Substitutions in a helical minibinder against a TetR C-terminal domain

The starting design is a 69-residue minibinder of three helices, which lays its second and third helices against a mostly helical surface of its target, a bacterial protein containing a TetR transcriptional regulator C-terminal domain of the Proteobacteria type. All structures and binding outcomes described here are computational predictions, not measurements.

Target sequence: MAEPFPATTRQAILVFHFADRIKAELLLASRLLGTLNQLQGLEREGGIRLFLDFLKGLEGEINLGQVQIGDPEMVRIRTVMTGLMGMVESNMLTDIQSHFTWMISIMATYAQRAMEYLVQEKLL

Starting design: MEELEERFRDIYRRAKETPRGEVTFSLRMQARALQDELLAYANENDSDEAYKLILKAHLVFYERAWKSQ

On the binder's second helix, Arg32, Gln35 and Asp36 gather around target Arg21, and Leu39 rests on target Phe18. Binder Asp46, in the following loop, and Asp48 form salt bridges with target Arg10. Along the third helix, Tyr51, Ile54, Leu55 and Leu59 cover a largely nonpolar stretch of the target, while His58 hydrogen-bonds to target His17 and Asp20. Each mutant is made from the best design so far and compared with it.

The I54L mutant scores above the starting design. Isoleucine at this third-helix position touches target His17, whereas leucine reaches target Ile13 as well. Leucine branches farther from the backbone and generally suits a helix better, so it may settle more easily against this surface. I54L is carried forward.

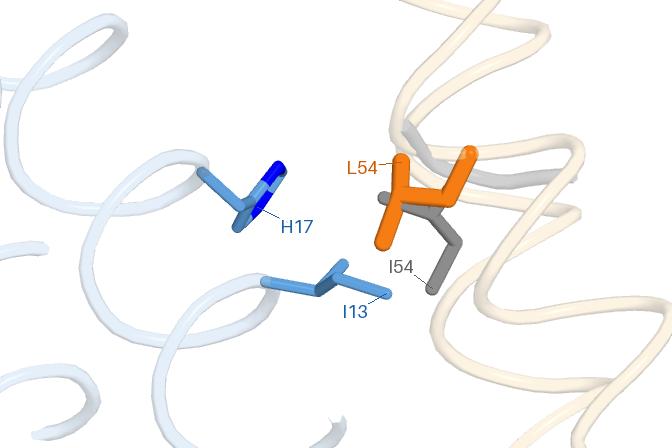
Binder substitution I54L beside target Ile13 and His17, with the old side chain in gray, the new one in orange and target residues in blue. Only one of the repeated predictions is pictured each time, with dashes for its possible hydrogen bonds; a bond that most other predictions lack is treated as absent in the text.

R64L is predicted to be harmless, with no clear gain, and is not retained. Neither side chain makes a lasting contact with the target from this site late in the third helix. Elsewhere, binder Arg32 gains a salt bridge to target Asp20 and binder Leu55 reaches target Leu123, while binder Leu59 leaves target Phe16.

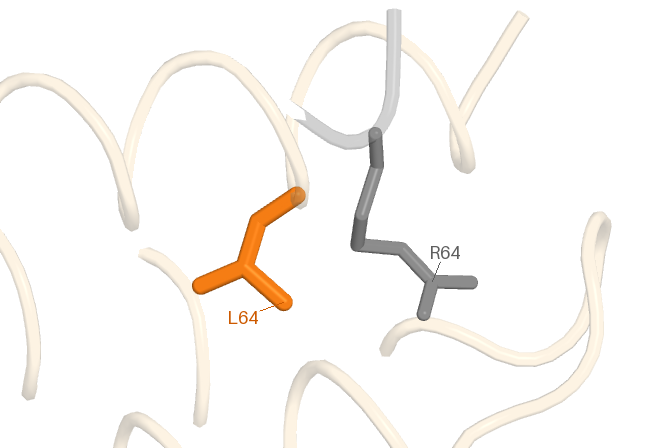
R64L, with the old binder laid onto the new pose and no target residue near enough to draw.

With L39Y, on the second helix, computed binding goes down. Leucine lies against target Phe18, and tyrosine keeps that contact while extending to target Leu14 and His17. The wider contact does not explain the decline, although a bulky ring with a polar hydroxyl may fit this spot less comfortably than leucine.

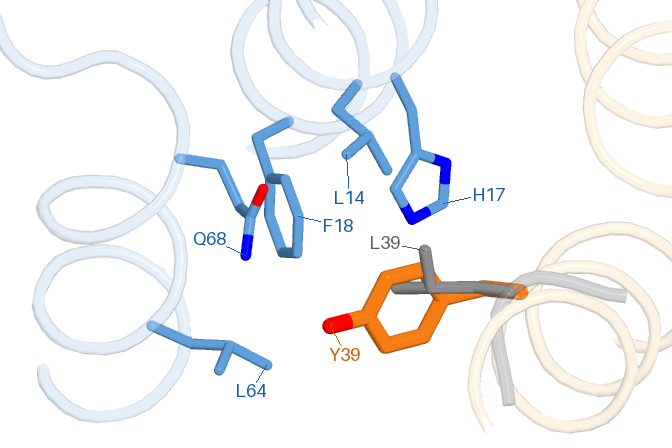
L39Y among target Leu14, His17, Phe18, Leu64 and Gln68.

The double mutant R32E/D36E scores far below the best design so far. Binder Arg32 lies against target Arg21 despite their shared charge, but its glutamate replacement hardly reaches that residue. Binder Glu36 preserves the salt bridge to target Arg21 yet comes close to the negative charge of target Glu61, and binder Gln35 loses its hydrogen bond to the same arginine. Acidic neighbours may make this site less welcoming to negative charge than the arginine suggests, though the effects of the two substitutions cannot be separated.

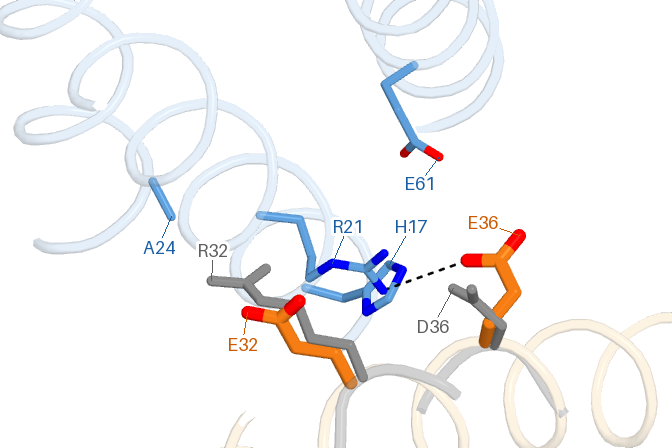
R32E/D36E with target His17, Arg21, Ala24 and Glu61.

D48W, near the start of the third helix, is predicted to be harmful. Tryptophan exchanges the aspartate's salt bridge to target Arg10 for packing against target Thr9, Ile13 and Leu123. Binder Asp46 also loses its bridge to that arginine, which instead hydrogen-bonds to binder Asn43 and Tyr51. The new contacts apparently do not make up for the lost charge pairing.

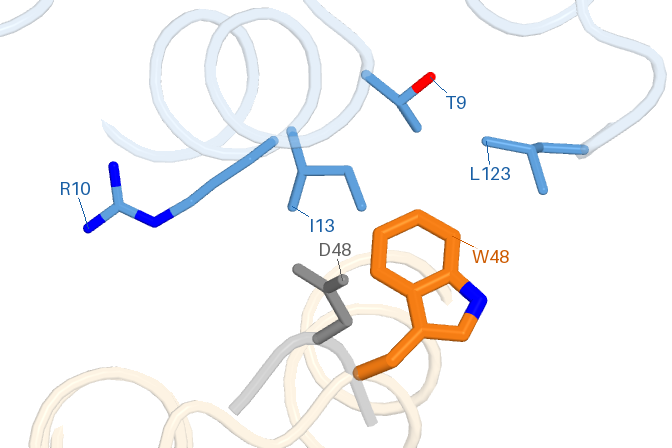
D48W near target Thr9, Arg10, Ile13 and Leu123.

A50G is predicted to be tolerated, leaving the best design so far as it is. Neither alanine nor glycine engages the target from this third-helix position, and glycine's usual cost to helix stability does not show in the outcome.

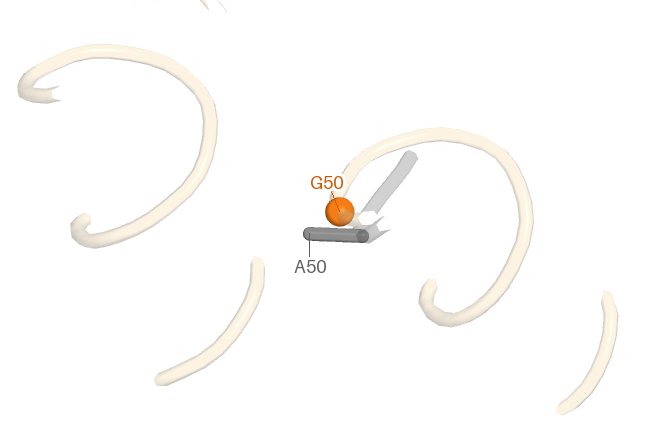
A50G, with no target residue close enough to be shown.

The modelled interface deteriorates sharply with H58Y. The binder's histidine sits against target Phe16, His17 and Asp20 and hydrogen-bonds to the latter two. The mutant cannot be placed reliably on the target, so its contacts are unknown. Plausibly, the compact imidazole ring offers a hydrogen-bonding geometry that the longer tyrosine cannot reproduce.

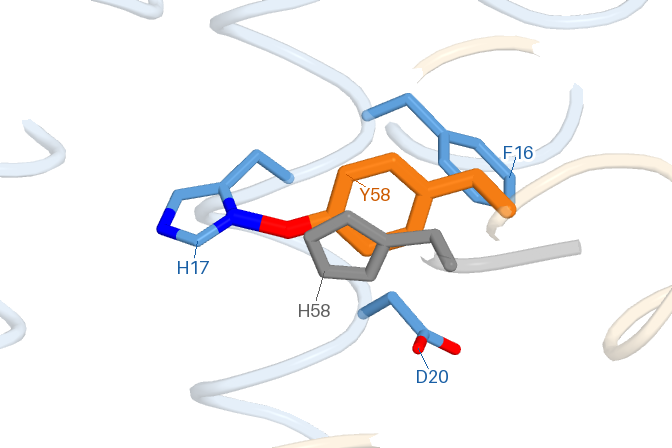
H58Y with target Phe16, His17 and Asp20.

K52G/L54R is predicted to be severely damaging. Before the change, binder Lys52 only grazes target Ile13 and Leu123, while binder Leu54 contacts target Ile13 and His17; afterwards, the position of the binder is uncertain. Glycine may loosen the third helix, and arginine brings a charge into a partly nonpolar contact. Either or both could be responsible.

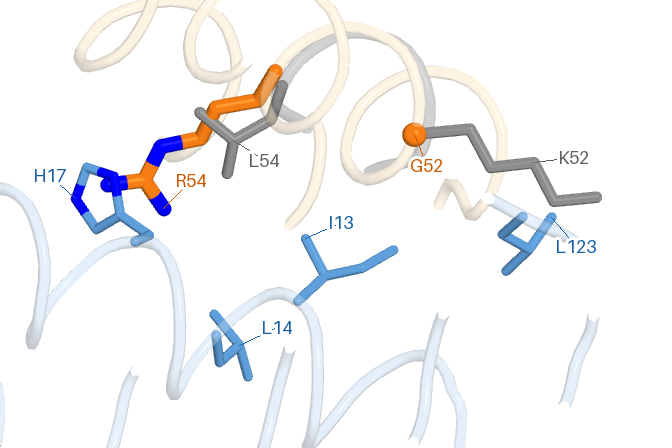
K52G/L54R laid onto the earlier design's pose, with target Ile13, Leu14, His17 and Leu123.

Computed binding goes down steeply with D36Y. The second-helix aspartate forms a salt bridge with target Arg21, whereas tyrosine lies against that arginine and hydrogen-bonds to it, and binder Arg32 no longer packs there. A neutral partner seems a poor replacement for a carboxylate, which may also help offset the repulsion between the two arginines.

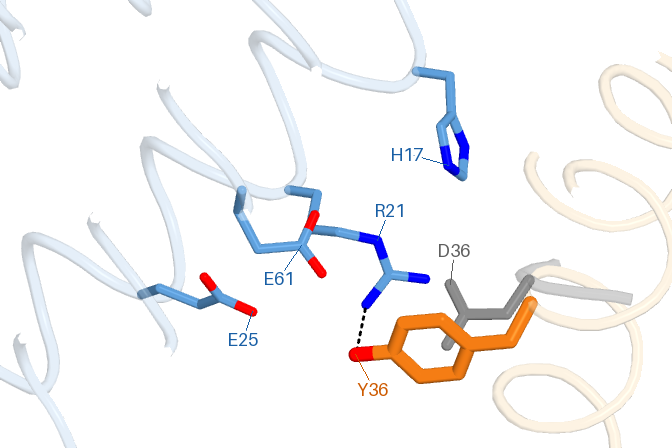
D36Y beside target His17, Arg21, Glu25 and Glu61.

With Y62R, the modelled interface improves. Tyrosine at this third-helix position touches target Phe16. Arginine keeps that contact and also lies against target Asp20, forming a salt bridge with it. Its long aliphatic stem and charged tip appear well matched to an aromatic residue beside an acid. Elsewhere, binder Arg32 gains a salt bridge with target Glu61 and binder Gln35 meets target His17, while binder Tyr51 loses touch with target Ile13. Y62R is carried forward alongside I54L.

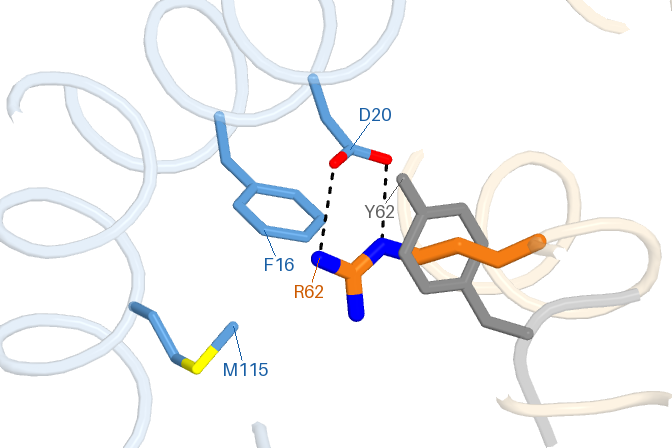
Y62R, with the old binder laid onto the new pose, beside target Phe16, Asp20 and Met115.

L55K scores far below this I54L/Y62R design. Binder Leu55 nestles among target Ile13, Phe16 and Leu118, and no dependable arrangement of the complex emerges with lysine in its place. The likely difficulty is the cost of burying a charged amino group among nonpolar side chains.

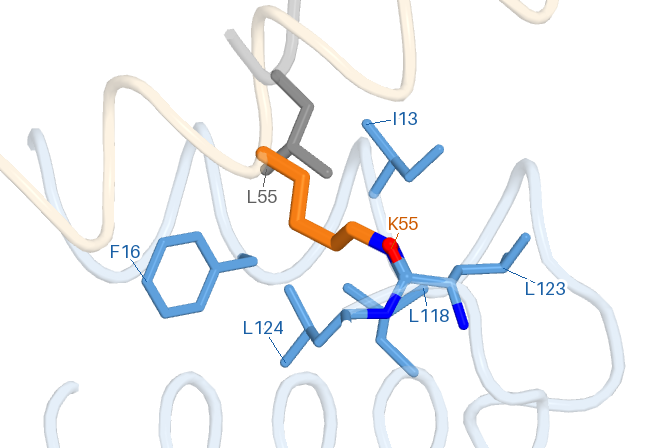
L55K among target Ile13, Phe16, Leu118, Leu123 and Leu124.

The pair D46L/Y51S is predicted to be very harmful. In the binder's loop, leucine gives up the salt bridge with target Arg10 and only brushes it. On the third helix, tyrosine covers target Arg10 and Leu14, whereas serine contacts target Arg10 and Ile13. Farther away, binder Gln35 loses its hydrogen bond to target Arg21, and binder Arg62 leaves target Phe16. Both the lost charge and the lost aromatic surface could matter, and neither substitution is tested alone.

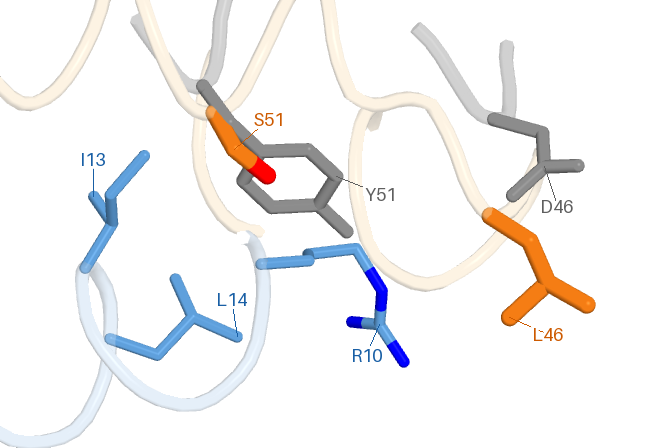
D46L/Y51S with target Arg10, Ile13 and Leu14.

For L55I, computed binding goes down by a wide margin. Like leucine, isoleucine touches target Phe16 and Leu118, but it trades target Ile13 for Leu124. Other contacts shift too: binder Asp48 loses its salt bridge with target Arg10, and binder Leu39 moves from target Phe18 to His17. Branching next to the backbone may alter how the helix sits, which suggests that shape matters here as well as hydrophobicity.

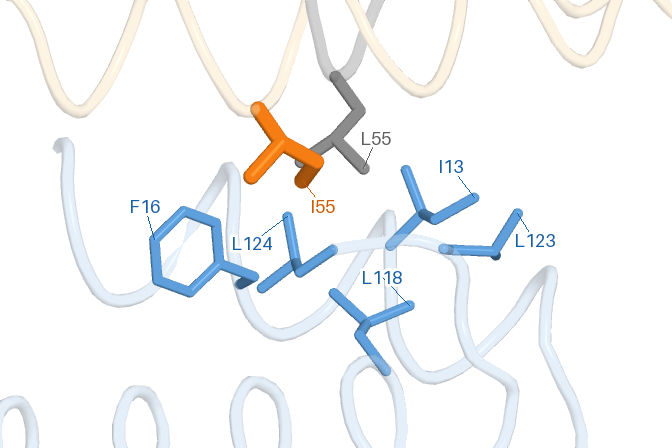
L55I with target Ile13, Phe16, Leu118, Leu123 and Leu124.

The modelled interface deteriorates greatly in the Q35W/L54N mutant. Both original binder residues lean on target His17, and Gln35 also hydrogen-bonds to target Arg21. The mutant's placement is too uncertain for new contacts to be read. Tryptophan may crowd the site, and asparagine is more polar and less favorable to a helix than leucine, but the loss cannot be assigned to either.

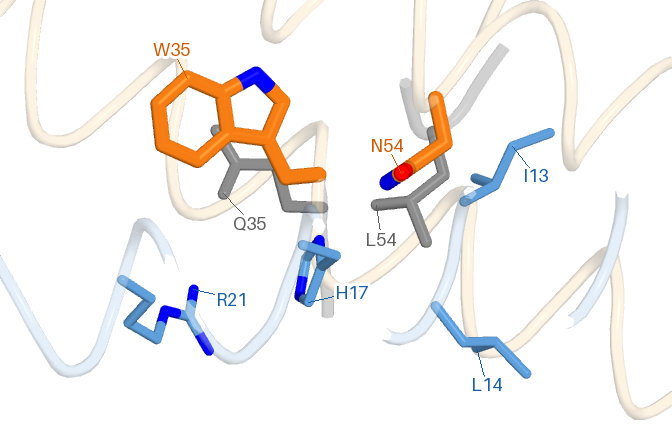
Q35W/L54N near target Ile13, Leu14, His17 and Arg21.

F8Y scores about level with the best design so far and is not kept. This position belongs to the binder's first helix, where neither ring has a persistent contact with the target, so the added hydroxyl presumably has little bearing on the interface.

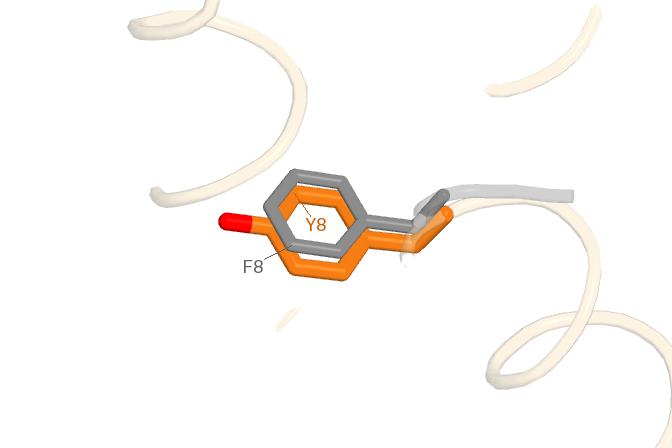
F8Y, with no target residue within drawing distance.

F61G/R64L is predicted to be strongly advantageous. Neither third-helix position holds a stable contact with the target before or after, and the only gain is that binder Leu55 reaches target Leu123. That contact also appears with R64L alone, which makes no clear difference, so the contacts do not explain the result. Removing the phenyl ring might let the helices settle differently, but F61G is never tested alone, and R64L could behave differently in the presence of Y62R. Both substitutions are carried forward.

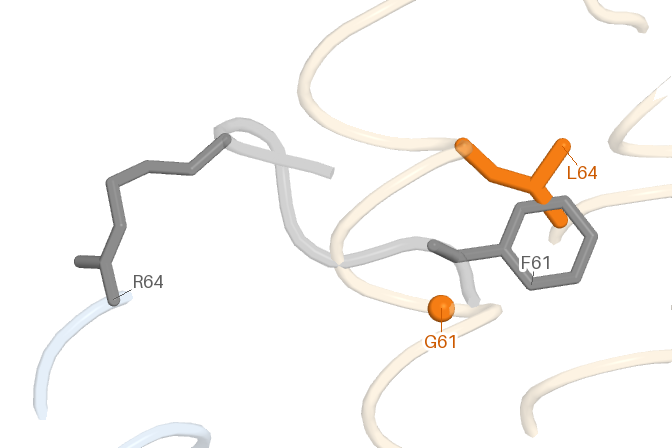
F61G/R64L, with the old binder laid onto the new pose and no target residue close enough to draw.

L55A scores below the best design so far. In that design, binder Leu55 touches target Ile13, Phe16, Leu118, Leu123 and Leu124, of which alanine reaches only Ile13. Binder Arg32 also loses its salt bridge with target Glu61, and binder Leu39 leaves target Phe18. A methyl group probably underfills the hydrophobic patch. The penalty is milder than for lysine or isoleucine, perhaps because empty space is easier to accommodate than a charge or an awkward shape, although those mutants come from a different parent.

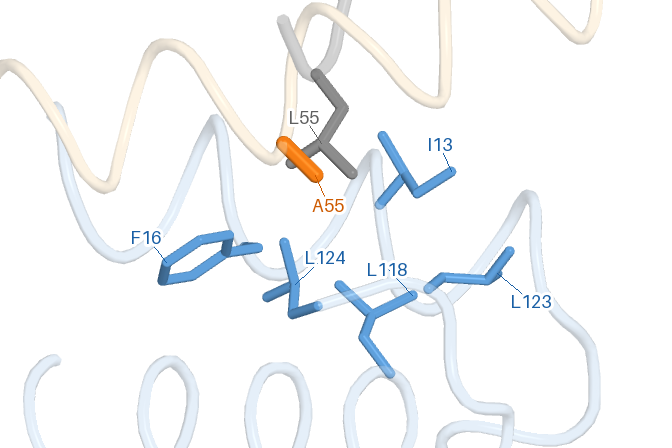
L55A beside target Ile13, Phe16, Leu118, Leu123 and Leu124.

The best design overall carries I54L/F61G/Y62R/R64L. It scores far above the starting design, and its interface is predicted with confidence.

Final design: MEELEERFRDIYRRAKETPRGEVTFSLRMQARALQDELLAYANENDSDEAYKLLLKAHLVGRELAWKSQ

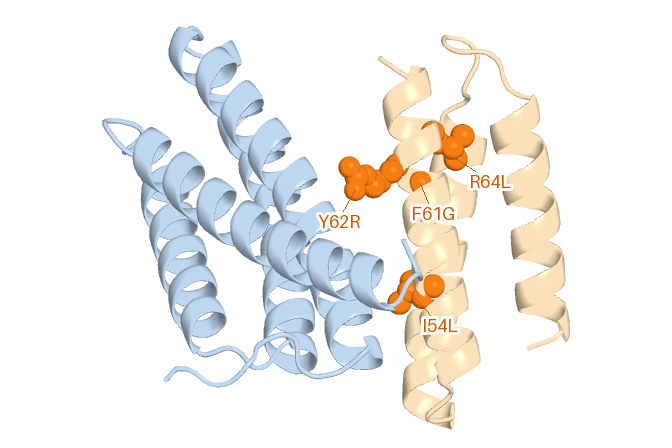
The whole final complex, with the target in pale blue, the binder in pale orange and side chains that differ from the start as orange spheres.

Against this target, the predictions favor a binder whose third helix supplies closely fitted nonpolar side chains with polar partners beside them. Leucine is preferred at binder position 55, in the patch around target Ile13, Phe16 and Leu118, and at position 54, beside target His17. Histidine at position 58 provides hydrogen bonds to target His17 and Asp20, and arginine at position 62 serves both target Phe16 and Asp20. On the second helix, leucine at position 39 suits target Phe18. The target's arginines are best met by aspartates, at binder position 36 for Arg21 and at position 48, probably with 46, for Arg10. Binder Gly61 and Leu64 are favored as a pair, for reasons the contacts leave open. The predictions argue against a charged, beta-branched or very small residue at position 55, against tyrosine at positions 36, 39 or 58, against trading salt bridges for bulk and, more tentatively, against extra negative charge near target Glu61.